# Antibody Fv designs against a DUF433 domain-containing protein

The target is a DUF433 domain-containing protein from Halobacteria.

Target sequence (residues cited without a prefix): MTEIVSTEGVLGGQPRIADRRISVVQIVEWIHEEGMEPETVAAEFDLDLSSIYRALAYYYENVEELSDYREQRETRRRESRSEQPTPETVERL

Starting Fv (heavy chain H: and light chain L:, each numbered sequentially): VH: QVQLQESGPGLVKPSQTLSLTCSFSGFSLSTDKVGIGWIRQPSGKGLEWLAYISHSDIKDYNPSLKSRLTISKDTSKNQVSLKITSVTAADTAVYFCARRSDVFLDYWGQGTLVTVSS VL: DIQMTQSTSSLSASVGDRVTITCRASQRIRDFLAWYQQKPGKAVKLLIYYVDNLESGVPSRFSGSGSGTDYTLTISSLQQEDFATYFCQQHFIGHWTFGQGTKLEIK

Predicted complex (target, then binder):
């Protein structure tokens, strides 16, 4: 039976497939935003198809939690990017 | 302790088939949901993915090389093999095998040099 | 068909420097971005997965950031053992592609 877990220090604590480093949000984005078929996601990432549908169900049962996670992550990434020019740099500290 | 080690012929003549073996320990394709990938690196150049095989025998190949590649596994021996047909000097490289756990390559072998020389 | 570009092939730096290495994808890769460290004569080492998660045993001076097509690896205070070649890698939709590598050399 596929279990959705959260573990501090794994994927930033976000909900994921137990014993894997594949998050619920990633599965949802692959299917809904990238248009991948559930069967394709399962095959590509070596998951049971039931695990895909378990993650989708978890997502729709927990939309507020997962939306908060995505927004917090995007804020962190925007803040980190503002410190680093493109292209590469070396700074003396 | 996860370990992988590549073995190969060292020297191969053009037009021959290159055969490589990845022997691994610390995990098993019979009980662990992982797979083995092959990557090569020509001298002074970047890394090029070649092929992948999962514990469930799902195979994937670099499209530009697919017609020349065959990957297989022997789960009871903890080995994965790669064959590359019709080799040329362009196939001279260090060949690595690596474990794919989830979606990334978390353990790599140290690599084996294969030289294609006429 | 996703290309990963590391625009700089080598960087020179000194111990204690803050170093930033960049990687650009030819299209969005949905955080399927990893960083690897390669030293001569040693097995390649996974440093960072999913953009900003440190693999177990990787020193905290390493960090990753980015989204969409632009990603960075940062070493906050360079140590002697950090002189190596660094590769980014994407694994989106079944095709693994690596950046060309950025060699970090002693100044």
């Amino acid at each position: 039976m596929t279990e959705i877990v959260s573990t501090e220090g794994v994927l930033g604590g976000q909900p994921r497939i137990a014993d894997r480093r594949i998050s619920v949000v990633q599965i949802v984005e692959w299917i809904h935003e990238e248009g991948m078929e559930p069967e394709t996601v399962a095959a590509e990432f070596d998951l049971d198809l039931s695990s895909i549908y378990r993650a989708l169900a978890y997502y729709y049962e927990n939309v507020e939690e997962l939306s908060d996670y995505r927004e917090q992550r995007e804020t962190r990434r925007r803040e980190s990017r503002s410190e680093q020019p493109t292209p590469e740099t070396v700074e003396r500290l | 302790q996860v370990q992988l080690q590549e073995s190969g012929p060292g020297l191969v003549k053009p037009s021959q088939t290159l055969s490589l073996t990845c022997s691994f320990s610390g995990f098993s394709l019979s009980t662990d949901k992982v797979g083995i990938g092959w990557i090569r690196q020509p001298s002074g150049k970047g890394l090029e993915w070649l092929a992948y095989i999962s514990h469930s025998d799902i195979k994937d190949y670099n499209p530009s090389l697919k017609s020349r590649l065959t990957i297989s596994k022997d789960t009871s021996k903890n080995q994965v093999s790669l064959k590359i047909t019709s080799v040329t000097a362009a196939d001279t490289a260090v060949y690595f095998c690596a474990r794919r756990s989830d979606v990334f390559l978390d353990y790599w072998g140290q690599g084996t040099l294969v030289t294609v020389s006429s | 068909d996703i290309q990963m570009t590391q625009s700089t092939s080598s960087l020179s730096a000194s111990v204690g420097d803050r170093v930033t290495i960049t990687c650009r994808a030819s299209q969005r890769i949905r955080d399927f971005l990893a960083w690897y460290q390669q030293k001569p004569g040693k097995a390649v080492k996974l440093l960072i997965y999913y953009v900003d998660n440190l693999e177990s045993g990787v020193p905290s001076r390493f960090s990753g950031s980015g989204s969409g097509t632009d990603y960075t690896l940062t070493i906050s205070s360079l140590q002697q053992e950090d002189f190596a070649t660094y590769f980014c890698q994407q694994h989106f939709i079944g095709h693994w592609t690596f950046g060309q590598g950025t060699k970090l050399e002693i100044k």

All structures and effects on binding below are computed, so they are presumably reasonable estimates but are not measurements.

Design 1. Once H:serine 54 to glutamate and L:valine 51 to tryptophan are introduced, binding is expected to stay about level with the starting Fv. Neither original residue has a steady target contact. L:Trp51 now rests against target Arg77, while H:Glu54 brings a negative charge near target Asp46, so a gain and a penalty may cancel. The starting Fv remains the baseline, meaning the best design so far, from which the next is made.

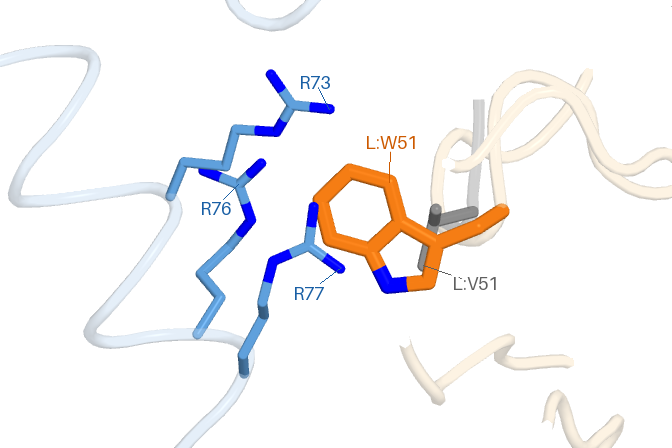
L:valine 51 to tryptophan, with the old side chain in gray, the new one in orange, and target Arg73, Arg76 and Arg77 in blue. These views use one predicted model apiece and draw its polar contacts as dashes; only those that persist from model to model count as bonds in the text.

Design 2. The predicted effect of H:histidine 55 to tyrosine with L:phenylalanine 32 to tryptophan is to raise affinity. L:Phe32 lies against target Trp30 and Phe45; the larger indole keeps both and adds Met36 and Glu44, plausibly covering this largely hydrophobic patch more fully. H:Tyr55 stays against Asp46, now hydrogen bonding to its backbone. Both changes enter the baseline, and their contributions cannot be separated.

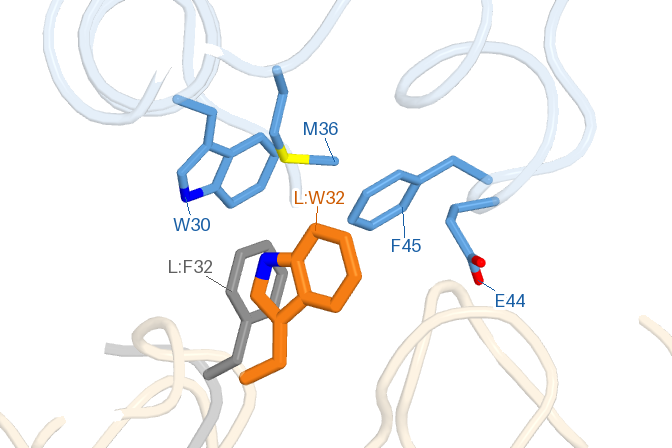
L:phenylalanine 32 to tryptophan, with target Trp30, Met36, Glu44 and Phe45.

Design 3. Changing H:glycine 35 to arginine and L:phenylalanine 92 to serine probably improves binding, as modelled. Where glycine has no steady contact, H:Arg35 forms a salt bridge with target Asp46 and a hydrogen bond to the Ala43 backbone. H:Arg100 also pairs with Glu44, suggesting that this acidic stretch suits positive partners. Neither L:Phe92 nor L:Ser92 engages the target steadily. Both changes are carried forward.

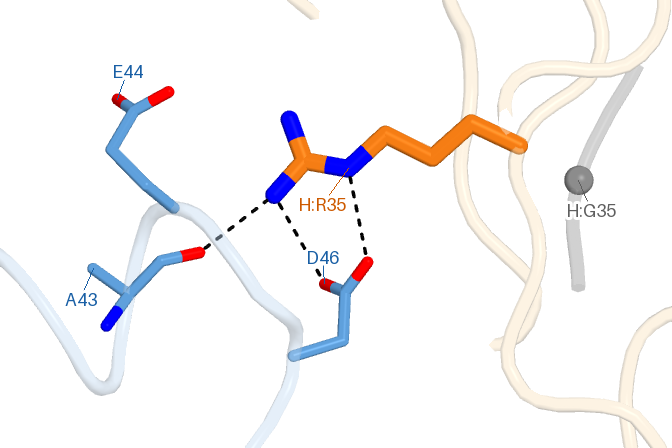
H:glycine 35 to arginine, with target Ala43, Glu44 and Asp46.

Design 4. Here H:serine 101 to aspartate with L:asparagine 53 to aspartate lowers predicted binding. H:Asp101 turns a glancing contact with target Arg21 into a salt bridge, but L:Tyr50 loses its hydrogen bond to the Arg21 backbone. L:Asp53, like the asparagine, only grazes Leu11, where an unpaired charge may be costly. The baseline is unchanged.

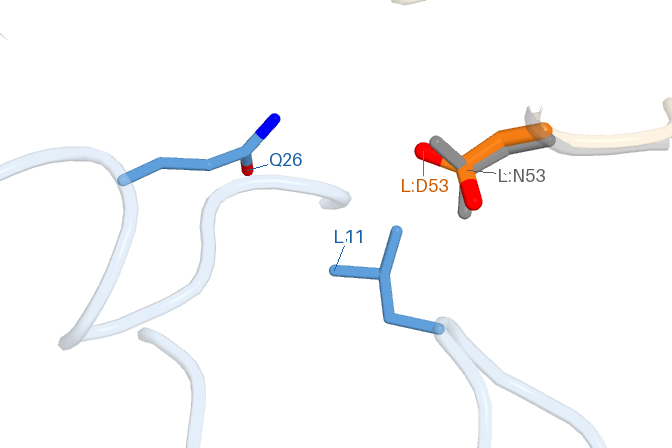
L:asparagine 53 to aspartate, with target Leu11 and Gln26.

Design 5. With L:tyrosine 49 to glutamate and L:glutamate 55 to threonine, binding is expected to decrease. The salt bridge to target Arg21 moves from L:Glu55 to L:Glu49, while Arg21 loses its packing against L:Tyr49 and L:Tyr50 and its pairing with H:Asp106. One relocated charge seems a poor substitute for these partners. Neither change is kept.

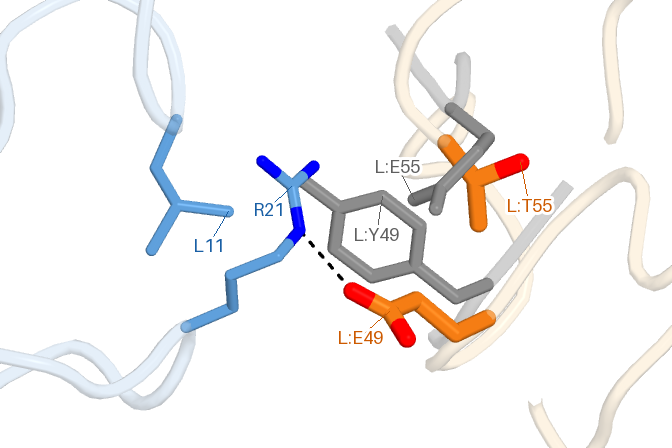
L:tyrosine 49 to glutamate and L:glutamate 55 to threonine, with target Leu11 and Arg21.

Design 6. The computed effect of L:arginine 30 to serine with L:tryptophan 32 to phenylalanine is to lower affinity. Serine gives up the arginine's contact with target Met36. L:Phe32 retains Trp30 and meets Gln26 but no longer reaches Met36, Glu44 or Phe45, so the smaller side chains appear to cover the patch less well. The baseline stands.

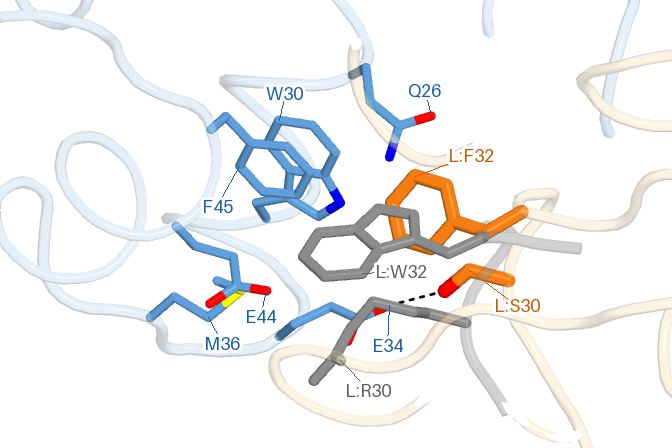
L:tryptophan 32 to phenylalanine and L:arginine 30 to serine, with target Trp30, Glu34, Met36 and Phe45.

Design 7. Changing H:valine 103 to tyrosine and L:asparagine 53 to phenylalanine probably improves binding, by a large predicted margin. H:Val103 contacts only target Phe45, whereas the tyrosine lies against Arg21, Trp30 and Phe45 and hydrogen bonds to Gln26 and the Arg21 backbone. A ring with a polar tip seems well matched to this mixed site. L:Phe53 replaces a marginal contact with nonpolar packing against Leu11 and Gly12. Both changes join the baseline and share the credit.

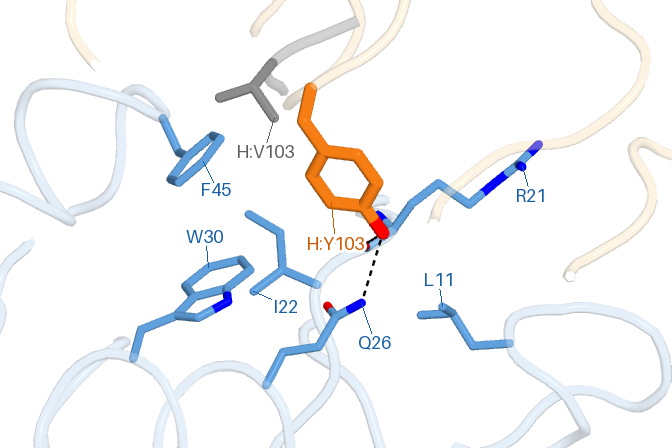
H:valine 103 to tyrosine, with target Arg21, Gln26, Trp30 and Phe45.

Design 8. Here H:arginine 35 to proline with L:phenylalanine 53 to aspartate sharply lowers predicted binding. Proline forfeits the salt bridge to target Asp46, and aspartate only skims Leu11 and Gly12, which the phenyl ring covers. Losing a charge pair and a hydrophobic contact together likely explains the drop. Both changes are discarded.

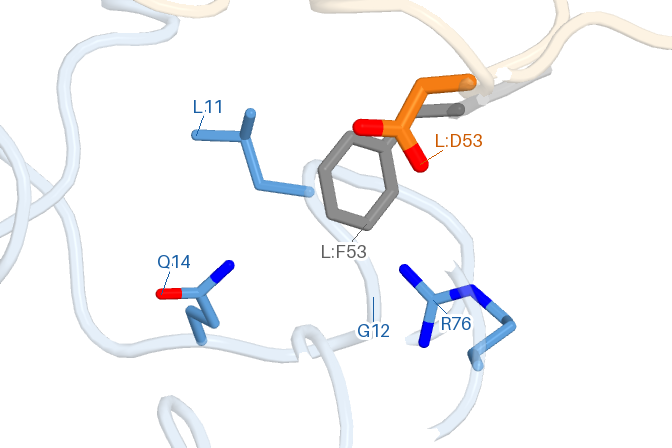
L:phenylalanine 53 to aspartate, with target Leu11, Gly12, Gln14 and Arg76.

Design 9. Once L:arginine 30 to tryptophan and L:aspartate 31 to glutamate are introduced, binding is expected to stay roughly level with the baseline. L:Trp30 preserves packing against target Glu34 and Met36, and L:Arg28 takes over the Glu34 salt bridge. L:Glu31 pairs with Arg73 and Arg77 as the aspartate does. The main interactions thus appear conserved, and the baseline is retained.

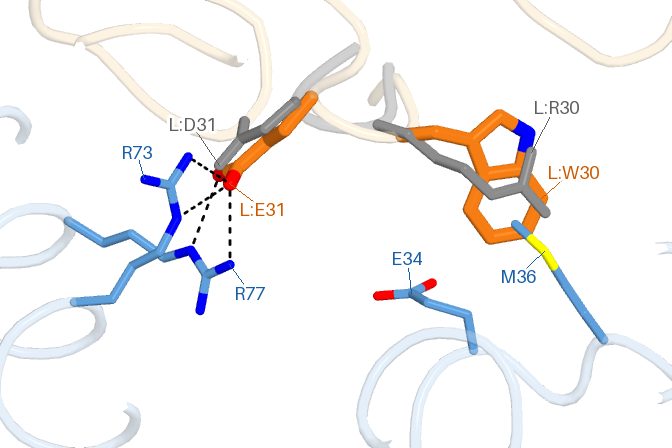
L:arginine 30 to tryptophan and L:aspartate 31 to glutamate, with target Glu34, Met36, Arg73 and Arg77.

Design 10. The modelled effect of H:phenylalanine 104 to aspartate with L:histidine 91 to tyrosine is to reduce affinity. H:Asp104 exchanges ring packing against target Arg21 for a salt bridge. L:His91 hydrogen bonds to Glu44 and lies against Glu44 and Phe45, whereas the bulkier tyrosine only brushes Glu44. The new charge pair apparently does not repay these losses, and neither change is adopted.

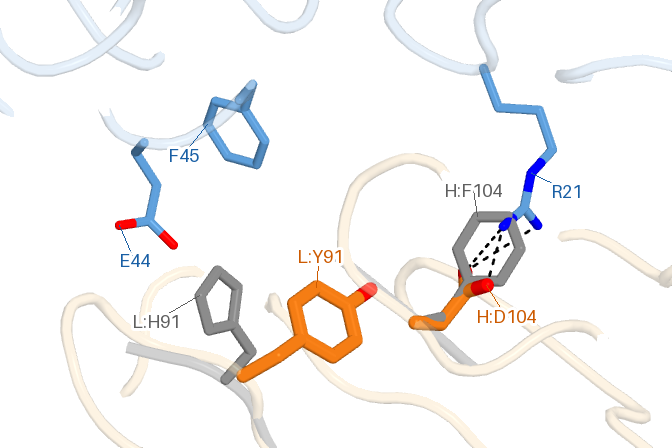
L:histidine 91 to tyrosine and H:phenylalanine 104 to aspartate, with target Arg21, Glu44 and Phe45.

Design 11. Changing H:arginine 35 to methionine and H:aspartate 102 to glycine probably impairs binding, and the predicted loss is large. Neutral methionine cannot keep the salt bridge to target Asp46. Glycine loses the salt bridge to Arg20 and the hydrogen bond to the Arg21 backbone. Neighbouring H:Tyr103 also loses both its hydrogen bonds, perhaps because the loop is held less firmly. The baseline stays.

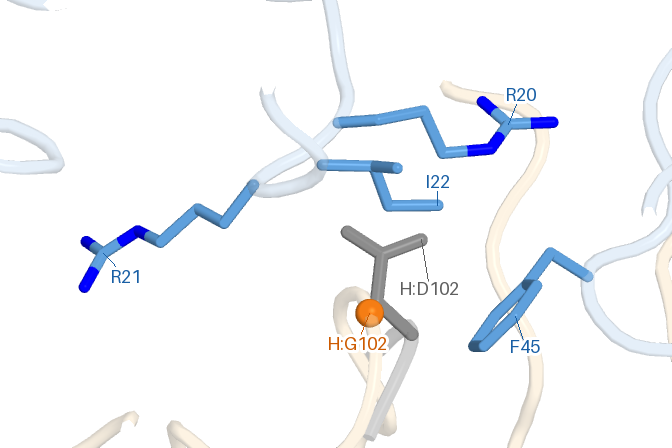
H:aspartate 102 to glycine, with target Arg20, Arg21, Ile22 and Phe45.

Design 12. Here L:arginine 30 to tyrosine with L:tryptophan 32 to phenylalanine lowers computed binding. L:Tyr30 still touches target Glu34 but lacks the salt bridge and the Met36 contact. L:Phe32 keeps only Trp30, giving up Met36 and Phe45. As in design 6, this suggests a preference for the larger ring, although neither design isolates it. The changes are dropped.

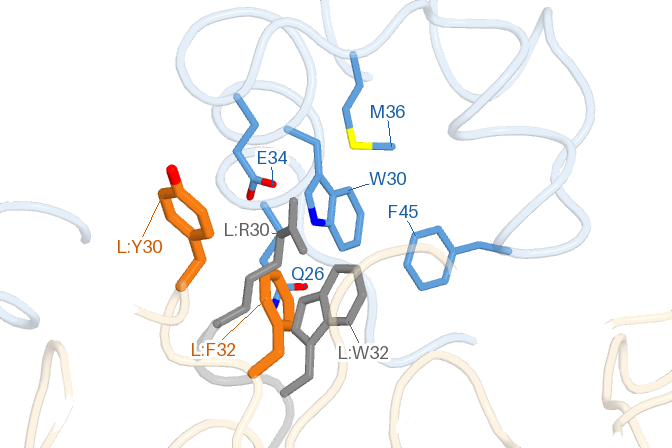
L:tryptophan 32 to phenylalanine and L:arginine 30 to tyrosine, with target Trp30, Glu34, Met36 and Phe45.

Design 13. With H:tyrosine 103 to asparagine and L:aspartate 31 to lysine, binding is expected to fall far below the baseline. Of the tyrosine's contacts, asparagine retains only target Phe45. L:Lys31 finds Glu29 but abandons the salt bridges to Arg73 and Arg77, and its charge sits close to Arg77. Lost packing and repulsion may both contribute. Neither change is carried forward.

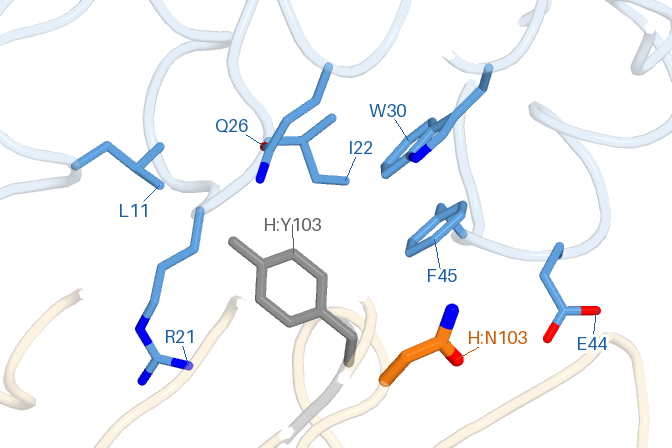
H:tyrosine 103 to asparagine, with target Arg21, Gln26, Trp30 and Phe45.

Design 14. The predicted effect of H:tyrosine 55 to phenylalanine with L:serine 92 to glycine is to lower affinity greatly. Neither original residue has a steady target contact in the baseline. H:Phe55 gains one with target Asp46, and L:Gly92 makes none, so the contacts do not explain the result. The baseline is kept.

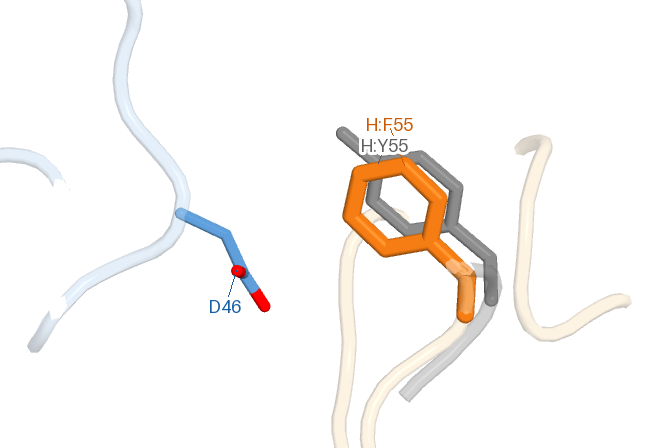
H:tyrosine 55 to phenylalanine, with target Asp46.

Design 15. Changing H:arginine 35 to leucine and L:phenylalanine 53 to tyrosine probably impairs binding, severely so in the prediction. Leucine loses the salt bridge to target Asp46, and H:Tyr103 no longer rests against Arg21 or Trp30. L:Tyr53 keeps Leu11 and trades Gly12 for a hydrogen bond to Gln14. The missing arginine seems the likelier cause, though the tyrosine cannot be excluded. Both changes are set aside.

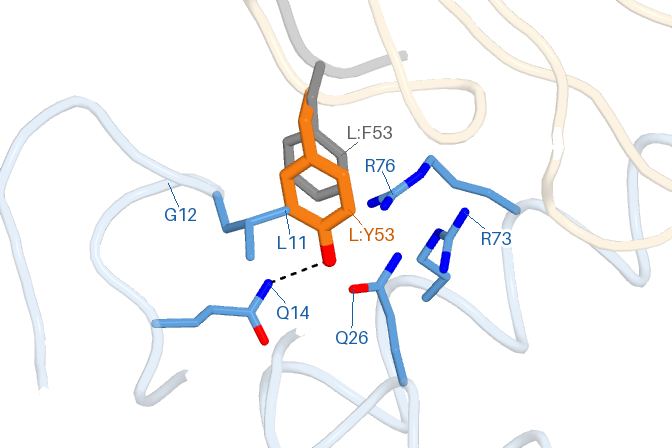
L:phenylalanine 53 to tyrosine, with target Leu11, Gly12 and Gln14.

Design 16. Here H:lysine 33 to aspartate with L:tryptophan 32 to proline strongly lowers modelled binding. H:Lys33 lies against target Arg20, whereas the aspartate sits near the like-charged Asp19. Proline reduces the indole's contacts with Trp30, Met36 and Phe45 to a faint touch on Phe45. Repulsion and an uncovered hydrophobic patch are both plausible causes. The baseline is unchanged.

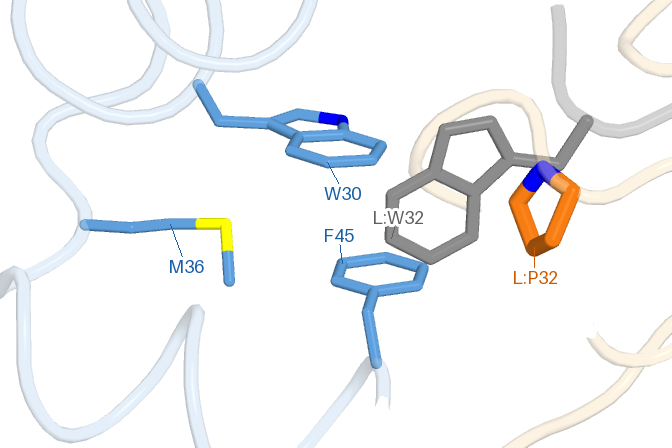
L:tryptophan 32 to proline, with target Trp30, Met36 and Phe45.

The best overall is design 7, which carries H:Arg35, H:Tyr55, H:Tyr103, L:Trp32, L:Phe53 and L:Ser92. It is predicted to bind far better than the starting Fv, and its interface is modelled with confidence.

Final sequence: VH: QVQLQESGPGLVKPSQTLSLTCSFSGFSLSTDKVRIGWIRQPSGKGLEWLAYISYSDIKDYNPSLKSRLTISKDTSKNQVSLKITSVTAADTAVYFCARRSDYFLDYWGQGTLVTVSS VL: DIQMTQSTSSLSASVGDRVTITCRASQRIRDWLAWYQQKPGKAVKLLIYYVDFLESGVPSRFSGSGSGTDYTLTISSLQQEDFATYFCQQHSIGHWTFGQGTKLEIK

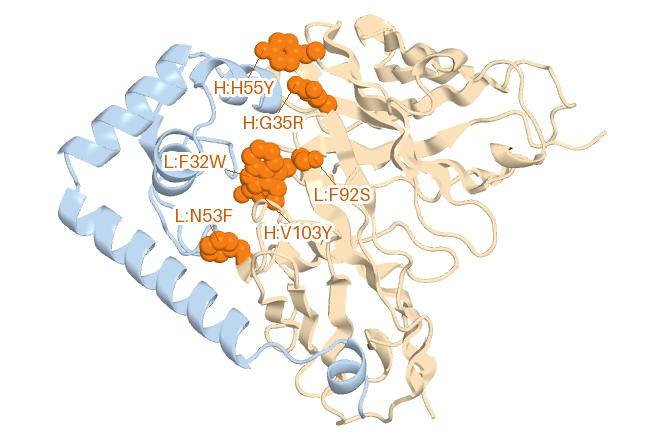
The final complex, with the target in pale blue, the binder in pale orange and the side chains that differ from the start as orange spheres.

Because all changes come in pairs, preferences at single positions are inferences. The predictions favor aromatic side chains over the target's hydrophobic surfaces: H:Tyr103 among Arg21, Trp30 and Phe45, with a hydrogen bond to Gln26; L:Trp32 across Trp30, Met36 and Phe45; and L:Phe53 on Leu11 and Gly12. Around these they favor complementary charges, namely H:Arg35 facing Asp46, H:Asp102 facing Arg20, and L:Asp31 or L:Glu31 facing Arg73 and Arg77. A large side chain, L:Arg30 or L:Trp30, appears to suit Glu34 and Met36, and L:His91 appears to suit Glu44.

The predictions disfavor shrinking the central aromatics, replacing H:Arg35, or placing a positive charge at light-chain position 31. They also disfavor new acids beside target Arg21, including in place of L:Tyr49 or H:Phe104, even though a salt bridge forms each time. H:Tyr55 and L:Ser92 are best retained, since changing them together is predicted to be costly despite their lack of steady target contacts.